# A nanobody against YehT, swap by swap

The binder in this study, a nanobody, covered a patch of the probable bacterial transcriptional regulator YehT where helices, strand ends and loops meet. Acidic and basic side chains lie close together there, with leucine, methionine and proline among them. Every structure and every effect on binding described here came from computational prediction, not from a laboratory test.

Target sequence: MSMLTALIADDERLMREQLRAALERVWPELEIVAEARDGGQAVELARAYRPDLAFLDITMPVQSGIAAAMELDGLCPVVFVTAYDQYAIQAFEEGAIDYLLKPVEDDRLARTRQRWQQRAPEAAAPTGSPRCGS

Starting nanobody: QVKLEESGGGLVQAGGSLRLSCAASGSVSSIAEIGWFRQAPGKEREFVADINNRKGRIYYADSVKGRFTIYRDNYKNTVYLQMNSLKPEDTAVYYCNAELSYTVDDYWGQGTQVTVSS

Predicted complex (target, then binder):
């Protein structure tokens, strides 16, 4: 069975684990296929795994989540997950699906799933490749 | 590339204290986060405490806040977990874990048993 796939990027492992646990509760059909600690690694793993979407922290070392999202434009739609609310307008201007504040609450994450479903065309089953940036 | 050795576990009465040590060797400059997890019999491994070296942040599980303290000795490449006011539900094998700065790859110690008797 084809599953929806995602990448998580955050330089704090507790934050990645909390998001993974929340996704398992709220969005069980979404499989996390890669995790990254910085924006450069996020871009490389997104190119390798071609996930259906990426969850990016904004304030990461080496390369920020916003810079990584710019490199993923056309490849992989992005949801930002961050402690700060001041980047929300910029995030949506860059084409992000959603912008989540930490700590990520289940009800808020459920709305992200709904936004994904409303914006992304459902793949005809059984389509082959995951759609990243399409 | 990174090796972790835990020590300091043992048997202690409720209300007592223990200090766990996690000595790191190898490519220690590559460690971005280091901390403690525990696993009681029949339960899943759970987070206890963590130090993120880059951001200088320390995190604790809610169940141990105010009782446990994590800290480092940079000269010895050792992370400690001071456990005060121990309860029987703190009984578990405690594992040290380090995550590298350039990947999510991690390294586990072999674990040290902590047993808290009433």
């Amino acid at each position: 069975m084809s599953m929806l796939t995602a990448l998580i990027a955050d330089d704090e492992r507790l934050m990645r684990e909390q998001l993974r646990a929340a996704l398992e509760r709220v969005w069980p059909e979404l499989e996390i296929v890669a995790e990254a600690r910085d924006g450069g690694q996020a871009v490389e793993l997104a190119r390798a795994y071609r996930p259906d979407l990426a969850f990016l922290d904004i304030t990461m070392p080496v390369q920020s989540g916003i810079a990584a999202a710019m490199e993923l434009d056309g490849l992989c739609p992005v949801v930002f997950v961050t402690a700060y609310d001041q980047y929300a307008i910029q995030a949506f201007e860059e084409g992000a699906i959603d912008y989540l504040l930490k700590p990520v609450e289940d009800d808020r994450l459920a709305r992200t799933r709904q936004r994904w479903q409303q914006r992304a065309p459902e793949a005809a089953a059984p389509t082959g490749s995951p759609r990243c940036g399409s | 590339q990174v090796k972790l050795e835990e020590s300091g576990g043992g048997l202690v009465q409720a209300g007592g204290s223990l200090r766990l040590s996690c000595a790191a060797s190898g490519s220690v400059s590559s460690i971005a986060e280091i901390g403690w997890f525990r696993q009681a019999p029949g339960k899943e491994r759970e987070f206890v405490a963590d130090i993120n070296n880059r951001k200088g942040r320390i995190y604790y599980a809610d169940s141990v806040k105010g009782r446990f303290t994590i800290y480092r000795d940079n000269y010895k490449n050792t992370v400690y977990l001071q456990m005060n006011s121990l309860k029987p539900e703190d009984t578990a094998v405690y594992y040290c874990n380090a995550e590298l700065s350039y990947t999510v790859d991690d390294y586990w110690g072999q674990g040290t048993q902590v047993t808290v008797s009433s």

Residues are numbered sequentially along each chain, not by an antibody scheme. Each variant was made from, and compared with, the baseline, meaning the best design up to that point.

## 1. Position 100

With the swap of L to Q at position 100, predicted binding was essentially unaffected. This CDR3 residue hydrogen-bonded to target R37 through its backbone, which glutamine did just as leucine had. Binder E33 added a salt bridge to target R13, but the baseline stayed as it was.

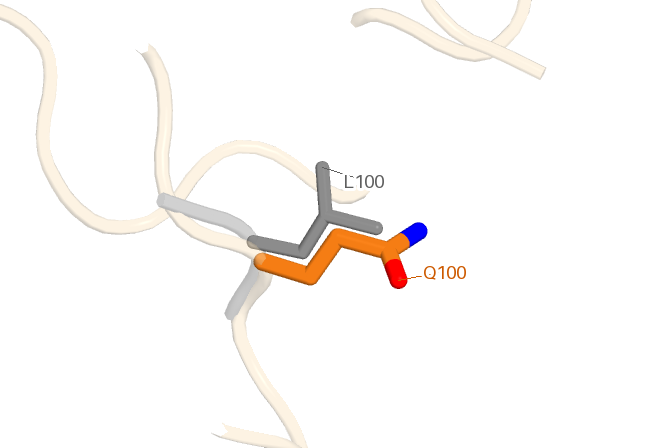
L to Q at position 100, with the old side chain gray and the new one orange; target residues, otherwise blue, are too distant to be drawn here. Only one of the repeated predictions is pictured each time, with dashes for its possible hydrogen bonds; only those that persist from model to model count as bonds in the text.

## 2. Position 101

Predicted affinity after S to Q at position 101 was about the same. The CDR3 serine only grazed target R37, and the longer glutamine grazed R37 and P61. The extra reach found no firm partner, and the swap was not kept.

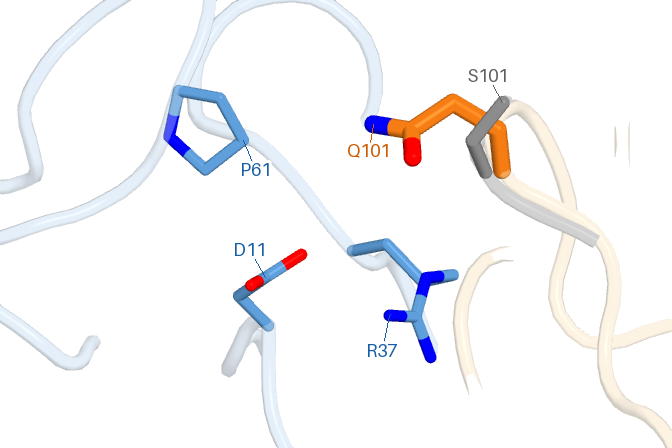
S to Q at position 101, with target D11, R37 and P61.

## 3. Position 32

Next came A to F at position 32, and modelled affinity worsened sharply. The CDR1 alanine had only brushed target R37, yet with phenylalanine the complex could not be reliably placed. The ring may have crowded the interface or distorted the loop. The swap was discarded.

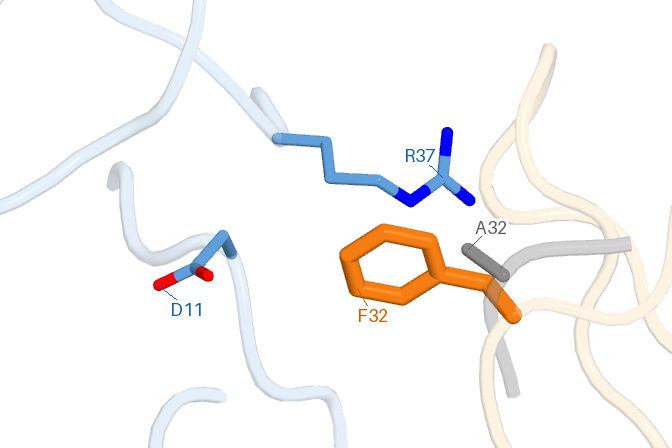
A to F at position 32, with target D11 and R37.

## 4. Position 35

Our calculations indicated that G to W at position 35 was roughly neutral toward complex formation. Glycine, at the end of CDR1, had scarcely reached target R13, whereas tryptophan lay against R13, L14 and E17.

In exchange, binder framework residues F37 and F47 lost their packing on target R13 and L14, respectively. Binder D50 lost its salt bridge to R13, while binder E99 and D106 each formed one. Gains and losses apparently cancelled, and the baseline was retained.

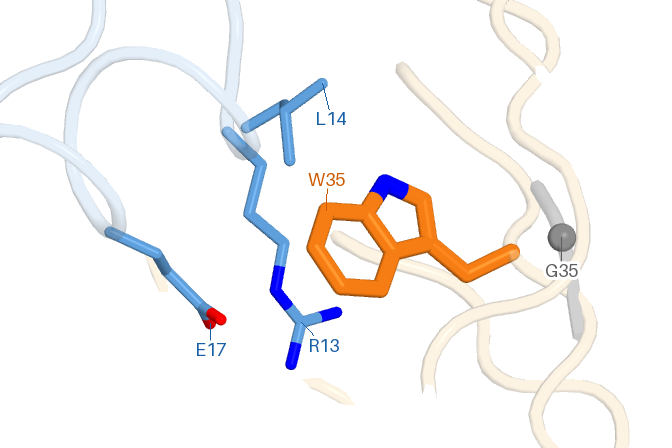
G to W at position 35, with target R13, L14 and E17.

## 5. Position 33

When E to H at position 33 was applied, predicted binding fell steeply. This CDR1 glutamate had packed against target E12, R13 and R37, hydrogen-bonded to the R13 backbone and formed a salt bridge with R37. Histidine gave no trustworthy binding arrangement, plausibly because a mostly neutral ring cannot replace a flexible acid between arginines. Glutamate stayed.

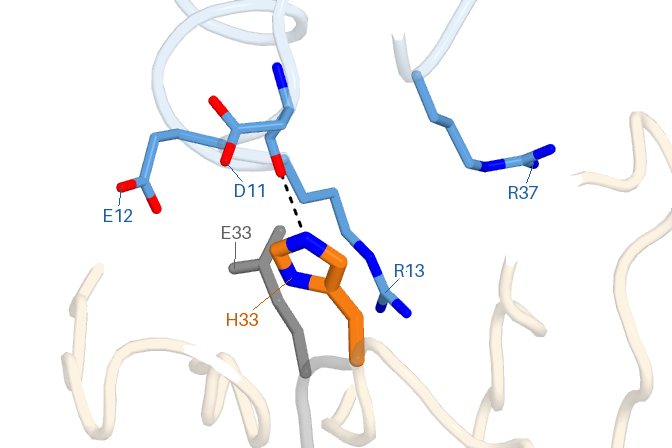
E to H at position 33, with target D11, E12, R13 and R37.

## 6. Positions 57 and 103

With R to H at position 57 and T to S at position 103, predicted binding improved. In CDR2, the arginine's salt bridge to target E12 gave way to a histidine that hydrogen-bonded to E12 and packed against it. In CDR3, serine skimmed target R37 and Q41, as threonine had.

Elsewhere, binder N52 gained a hydrogen bond to target D11, and the backbone of binder S101 gained one to target Q41. Binder K55 lost its salt bridge to D11, and binder R54 came close to the like-charged target R37. Neither swap was tested alone, so neither can take the credit. Both entered the baseline.

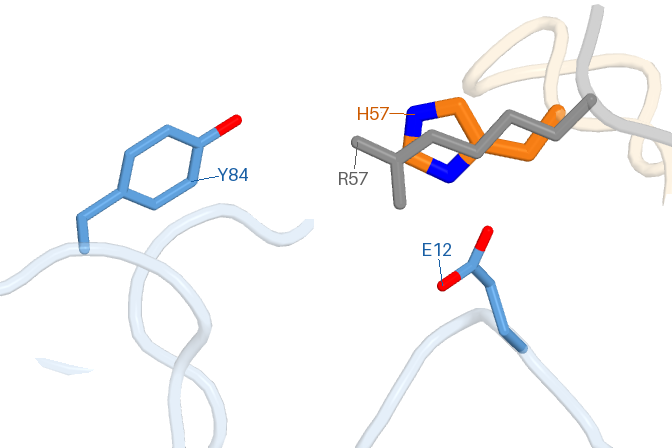
R to H at position 57, with target E12 and Y84.

## 7. Positions 34 and 102

After I to P at position 34 and Y to S at position 102, computed affinity was reduced. The CDR1 isoleucine had lightly touched target R13, while proline made no lasting contact. In CDR3, serine preserved the tyrosine's backbone hydrogen bond to target Q41.

Binder K55 regained its salt bridge to target D11, but binder N52 lost a hydrogen bond to D11 and binder N97 lost its backbone bond to target R13. Proline may have strained the backbone, though the two swaps cannot be separated. Both were dropped.

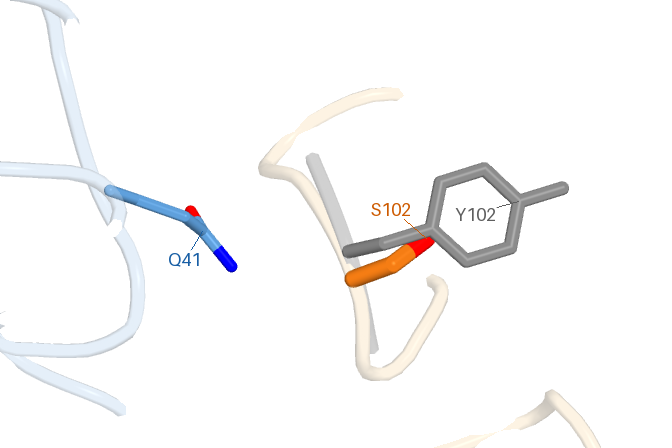
Y to S at position 102, with target Q41.

## 8. Position 97

The swap of N to Q at position 97 left modelled affinity far worse. At the base of CDR3, asparagine had hydrogen-bonded to target R13 through both backbone and side chain. Glutamine offers the same amide on a longer arm, yet no dependable complex emerged, which suggests that exact reach mattered. Asparagine was retained.

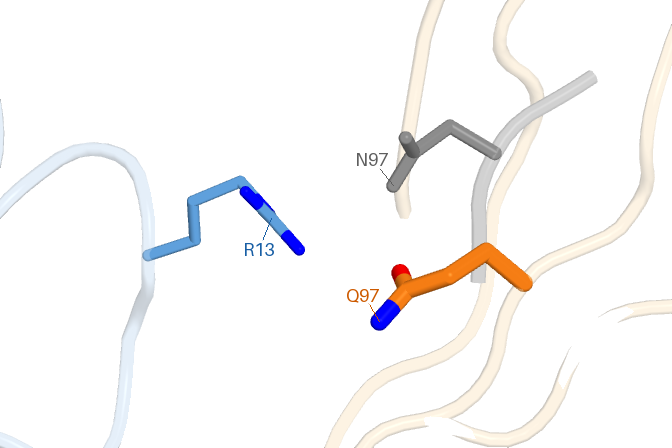
N to Q at position 97, with target R13.

## 9. Position 33

Our calculations indicated that E to Y at position 33 strongly disfavored complex formation. The model could not settle on a placement for the binder. Like histidine, tyrosine put a ring where glutamate had bonded to the backbone of target R13 and paired with target R37. Bulk and lost charge may both have contributed, and the swap was rejected.

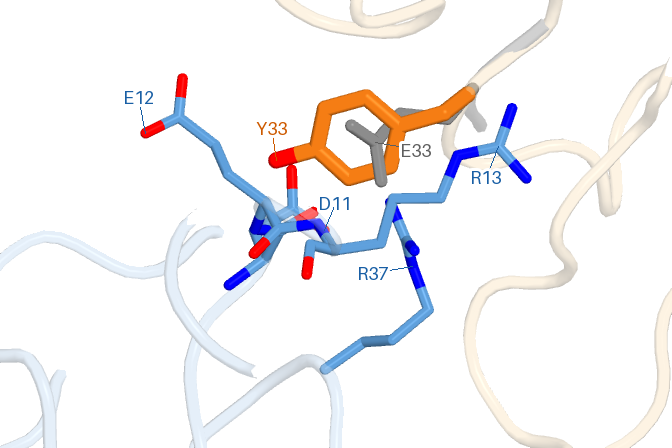
E to Y at position 33, laid onto the earlier design's pose, with target D11, E12, R13 and R37.

## 10. Position 59

With Y to I at position 59 applied, predicted binding went down. The CDR2 tyrosine had hydrogen-bonded to target E12 and rested on E12, L14 and M15. Isoleucine reached only L14, and binder K55 also lost its hydrogen bond to the backbone of target T59. Hydrophobicity alone seemed insufficient where a broad ring with a hydroxyl had served polar and nonpolar neighbors together. Tyrosine stayed.

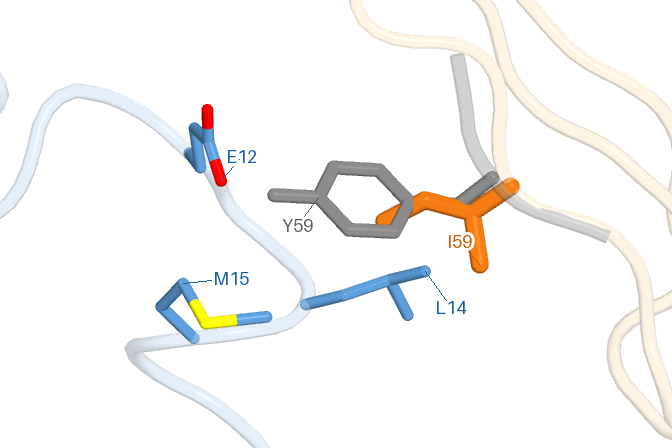
Y to I at position 59, with target E12, L14 and M15.

## 11. Positions 35 and 50

Under G to A at position 35 and D to S at position 50, predicted binding suffered badly. The glycine had been barely in reach of target R13, and the CDR2 aspartate had formed a salt bridge with it. The variant yielded no credible docking and was dropped.

Removing an acid beside R13 is a plausible cause, since the salt bridge lost in variant 4 had been replaced by others. However, an effect of the alanine cannot be excluded.

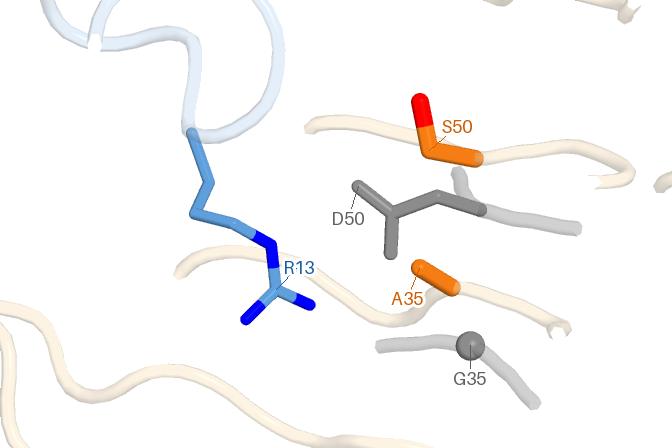
G to A at position 35 and D to S at position 50, with target R13.

## 12. Position 54

Predicted affinity after R to F at position 54 was improved. The CDR2 arginine had formed a salt bridge with target D11 and packed on P61, but it also sat near the positive target R37. Phenylalanine removed that repulsion and lay across the target loop of T59, M60 and P61.

Neighboring binder K55 gained salt bridges to target D11 and E12 and packed on T59. The lysine thus appeared to take over the charge pairing while the ring covered a largely nonpolar surface. This variant became the baseline.

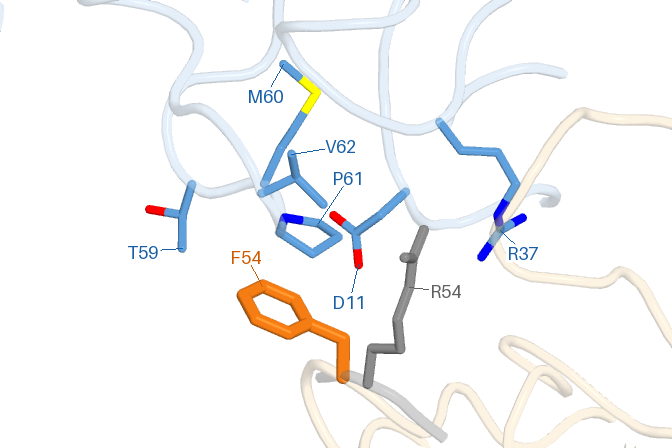
R to F at position 54, with target D11, R37, T59, M60, P61 and V62.

## 13. Position 104

Next was V to A at position 104, for which modelled affinity worsened. The CDR3 valine had nestled against target R16, E35 and A36, whereas alanine merely brushed target R37. A new salt bridge from binder E33 to target R13 apparently did not make up for the lost packing. Valine was kept.

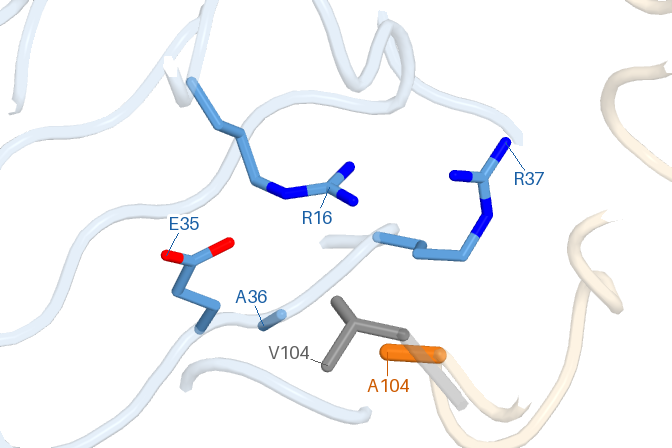
V to A at position 104, with target R16, E35, A36 and R37.

## 14. Position 52

Our calculations indicated that N to T at position 52 favored complex formation. The CDR2 asparagine had hydrogen-bonded to the side chain and backbone of target D11 and packed on E12. Threonine kept the packing and hydrogen-bonded to E12 instead.

Binder K55 traded its salt bridge with target E12 for one with D10, and binder E33 gained one with target R13. The compact threonine may have let these neighbors settle better, though the contacts alone do not establish that. The swap was carried forward.

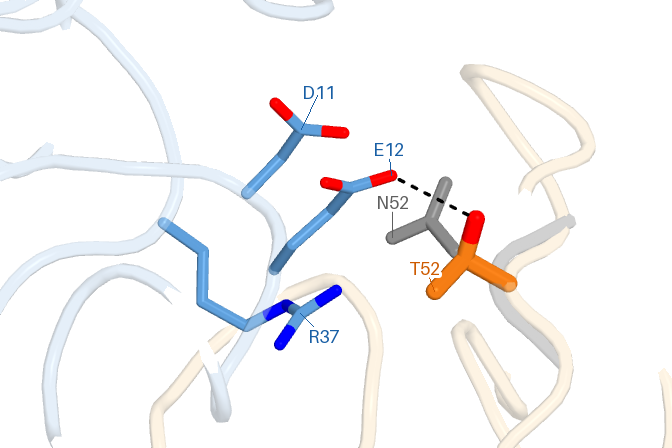
N to T at position 52, with target D11, E12 and R37.

## 15. Position 33

When E to R at position 33 was applied, predicted binding dropped severely. The baseline glutamate now formed salt bridges with both target R13 and R37. Arginine put a longer, positive side chain between them, probably causing repulsion, and no convincing complex was found. The baseline stood.

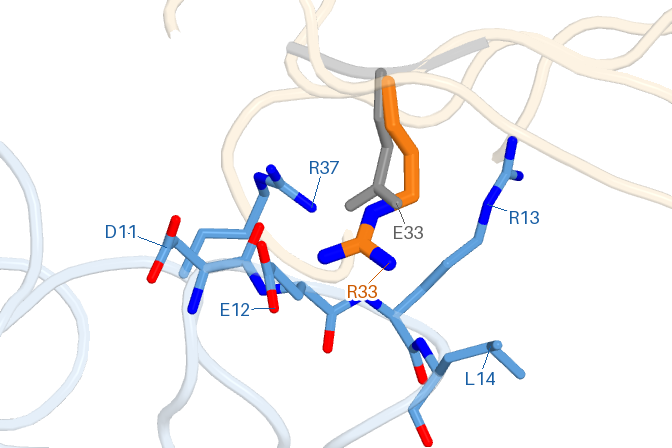
E to R at position 33, laid onto the earlier design's pose, with target D11, E12, R13, L14 and R37.

## 16. Position 54

With F to G at position 54, predicted binding suffered greatly. The ring had covered target D11, T59, M60 and P61, while glycine held no stable contact. Binder T52 lost its hydrogen bond to target E12, and binder K55 lost its packing on E12 and its salt bridge to D10. The ring may therefore have steadied the surrounding CDR2 loop, and it was retained.

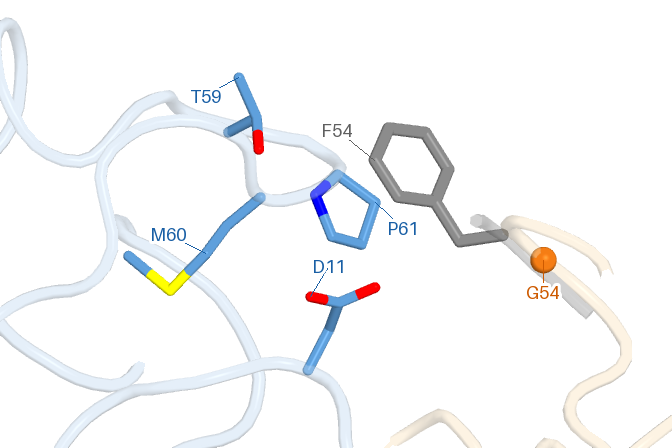
F to G at position 54, with target D11, T59, M60 and P61.

## 17. Position 54

Computed affinity after F to M at position 54 was greatly reduced. Although sizeable and hydrophobic, methionine found no steady hold where phenylalanine had packed, and binder T52 and K55 lost the same contacts as with glycine. The flat, rigid ring seemed to matter more than greasiness. Arginine, which can pair with target D11, had at least stayed in contact. Phenylalanine remained.

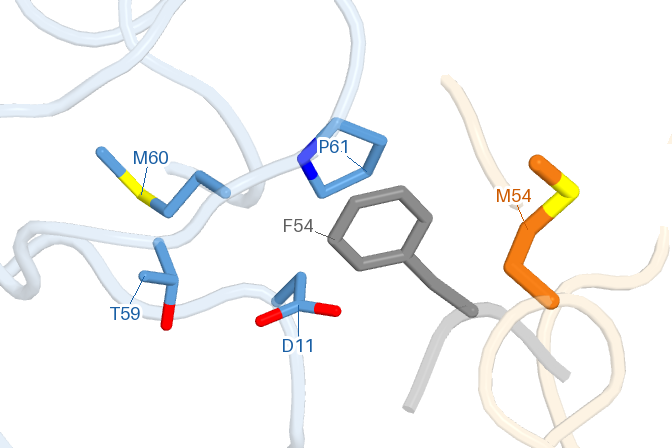
F to M at position 54, with target D11, T59, M60 and P61.

## 18. Position 33

For E to Q at position 33, modelled affinity worsened. Glutamine kept the packing on target E12 and R13 and the hydrogen bond to the R13 backbone, and added one to the D11 backbone. Being neutral, it lost the salt bridges to R13 and R37. Binder E99 and S103 made new contacts with target R37, while binder V104 slipped off target E35.

The predicted penalty was milder than with histidine, tyrosine or arginine, suggesting that glutamate's shape preserved the fit and its charge added strength. The swap was not adopted.

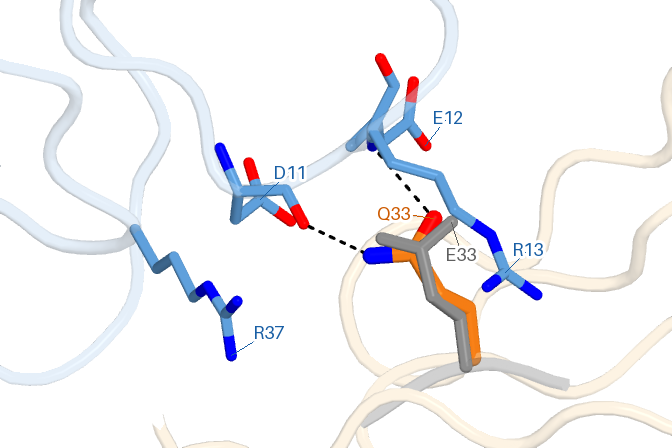
E to Q at position 33, with target D11, E12, R13 and R37.

## The resulting design

The best design overall was variant 14, which carried N to T at position 52, R to F at position 54, R to H at position 57 and T to S at position 103. It was predicted to bind far better than the starting nanobody, and its interface was modelled with confidence.

Final sequence: QVKLEESGGGLVQAGGSLRLSCAASGSVSSIAEIGWFRQAPGKEREFVADITNFKGHIYYADSVKGRFTIYRDNYKNTVYLQMNSLKPEDTAVYYCNAELSYSVDDYWGQGTQVTVSS

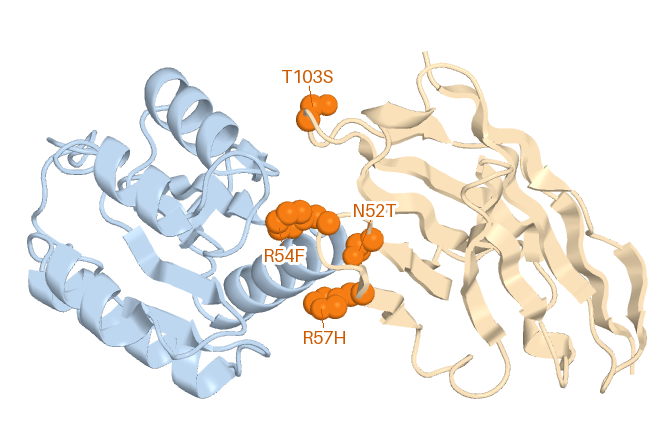
The whole final complex, with the target pale blue, the binder pale orange and the side chains that differ from the start as orange spheres.

## What this target wants from a binder

Around target R13, R16 and R37, the predictions favored acidic and precisely sized polar side chains: glutamate at binder position 33 and asparagine at 97. Binder D50 and E99 supplied further salt bridges, though neither was swapped alone.

In CDR2, the predictions favored phenylalanine at 54 over the target's T59 to P61 loop, and tyrosine at 59 across target E12, L14 and M15. Target E12 was served by hydrogen bonds from binder T52 and H57, the latter tested only in a pair. Binder K55, never swapped, paired with target D10, D11 and D57. In CDR3, valine was preferred to alanine at 104, while positions 100 to 102 bonded through their backbones, and 100 and 101 each tolerated glutamine.

The predictions argued against a bulky ring at binder position 32, rings or a neutral or positive residue at 33, and a longer amide at 97. They also disfavored glycine or methionine at 54 and smaller side chains at 59 or 104.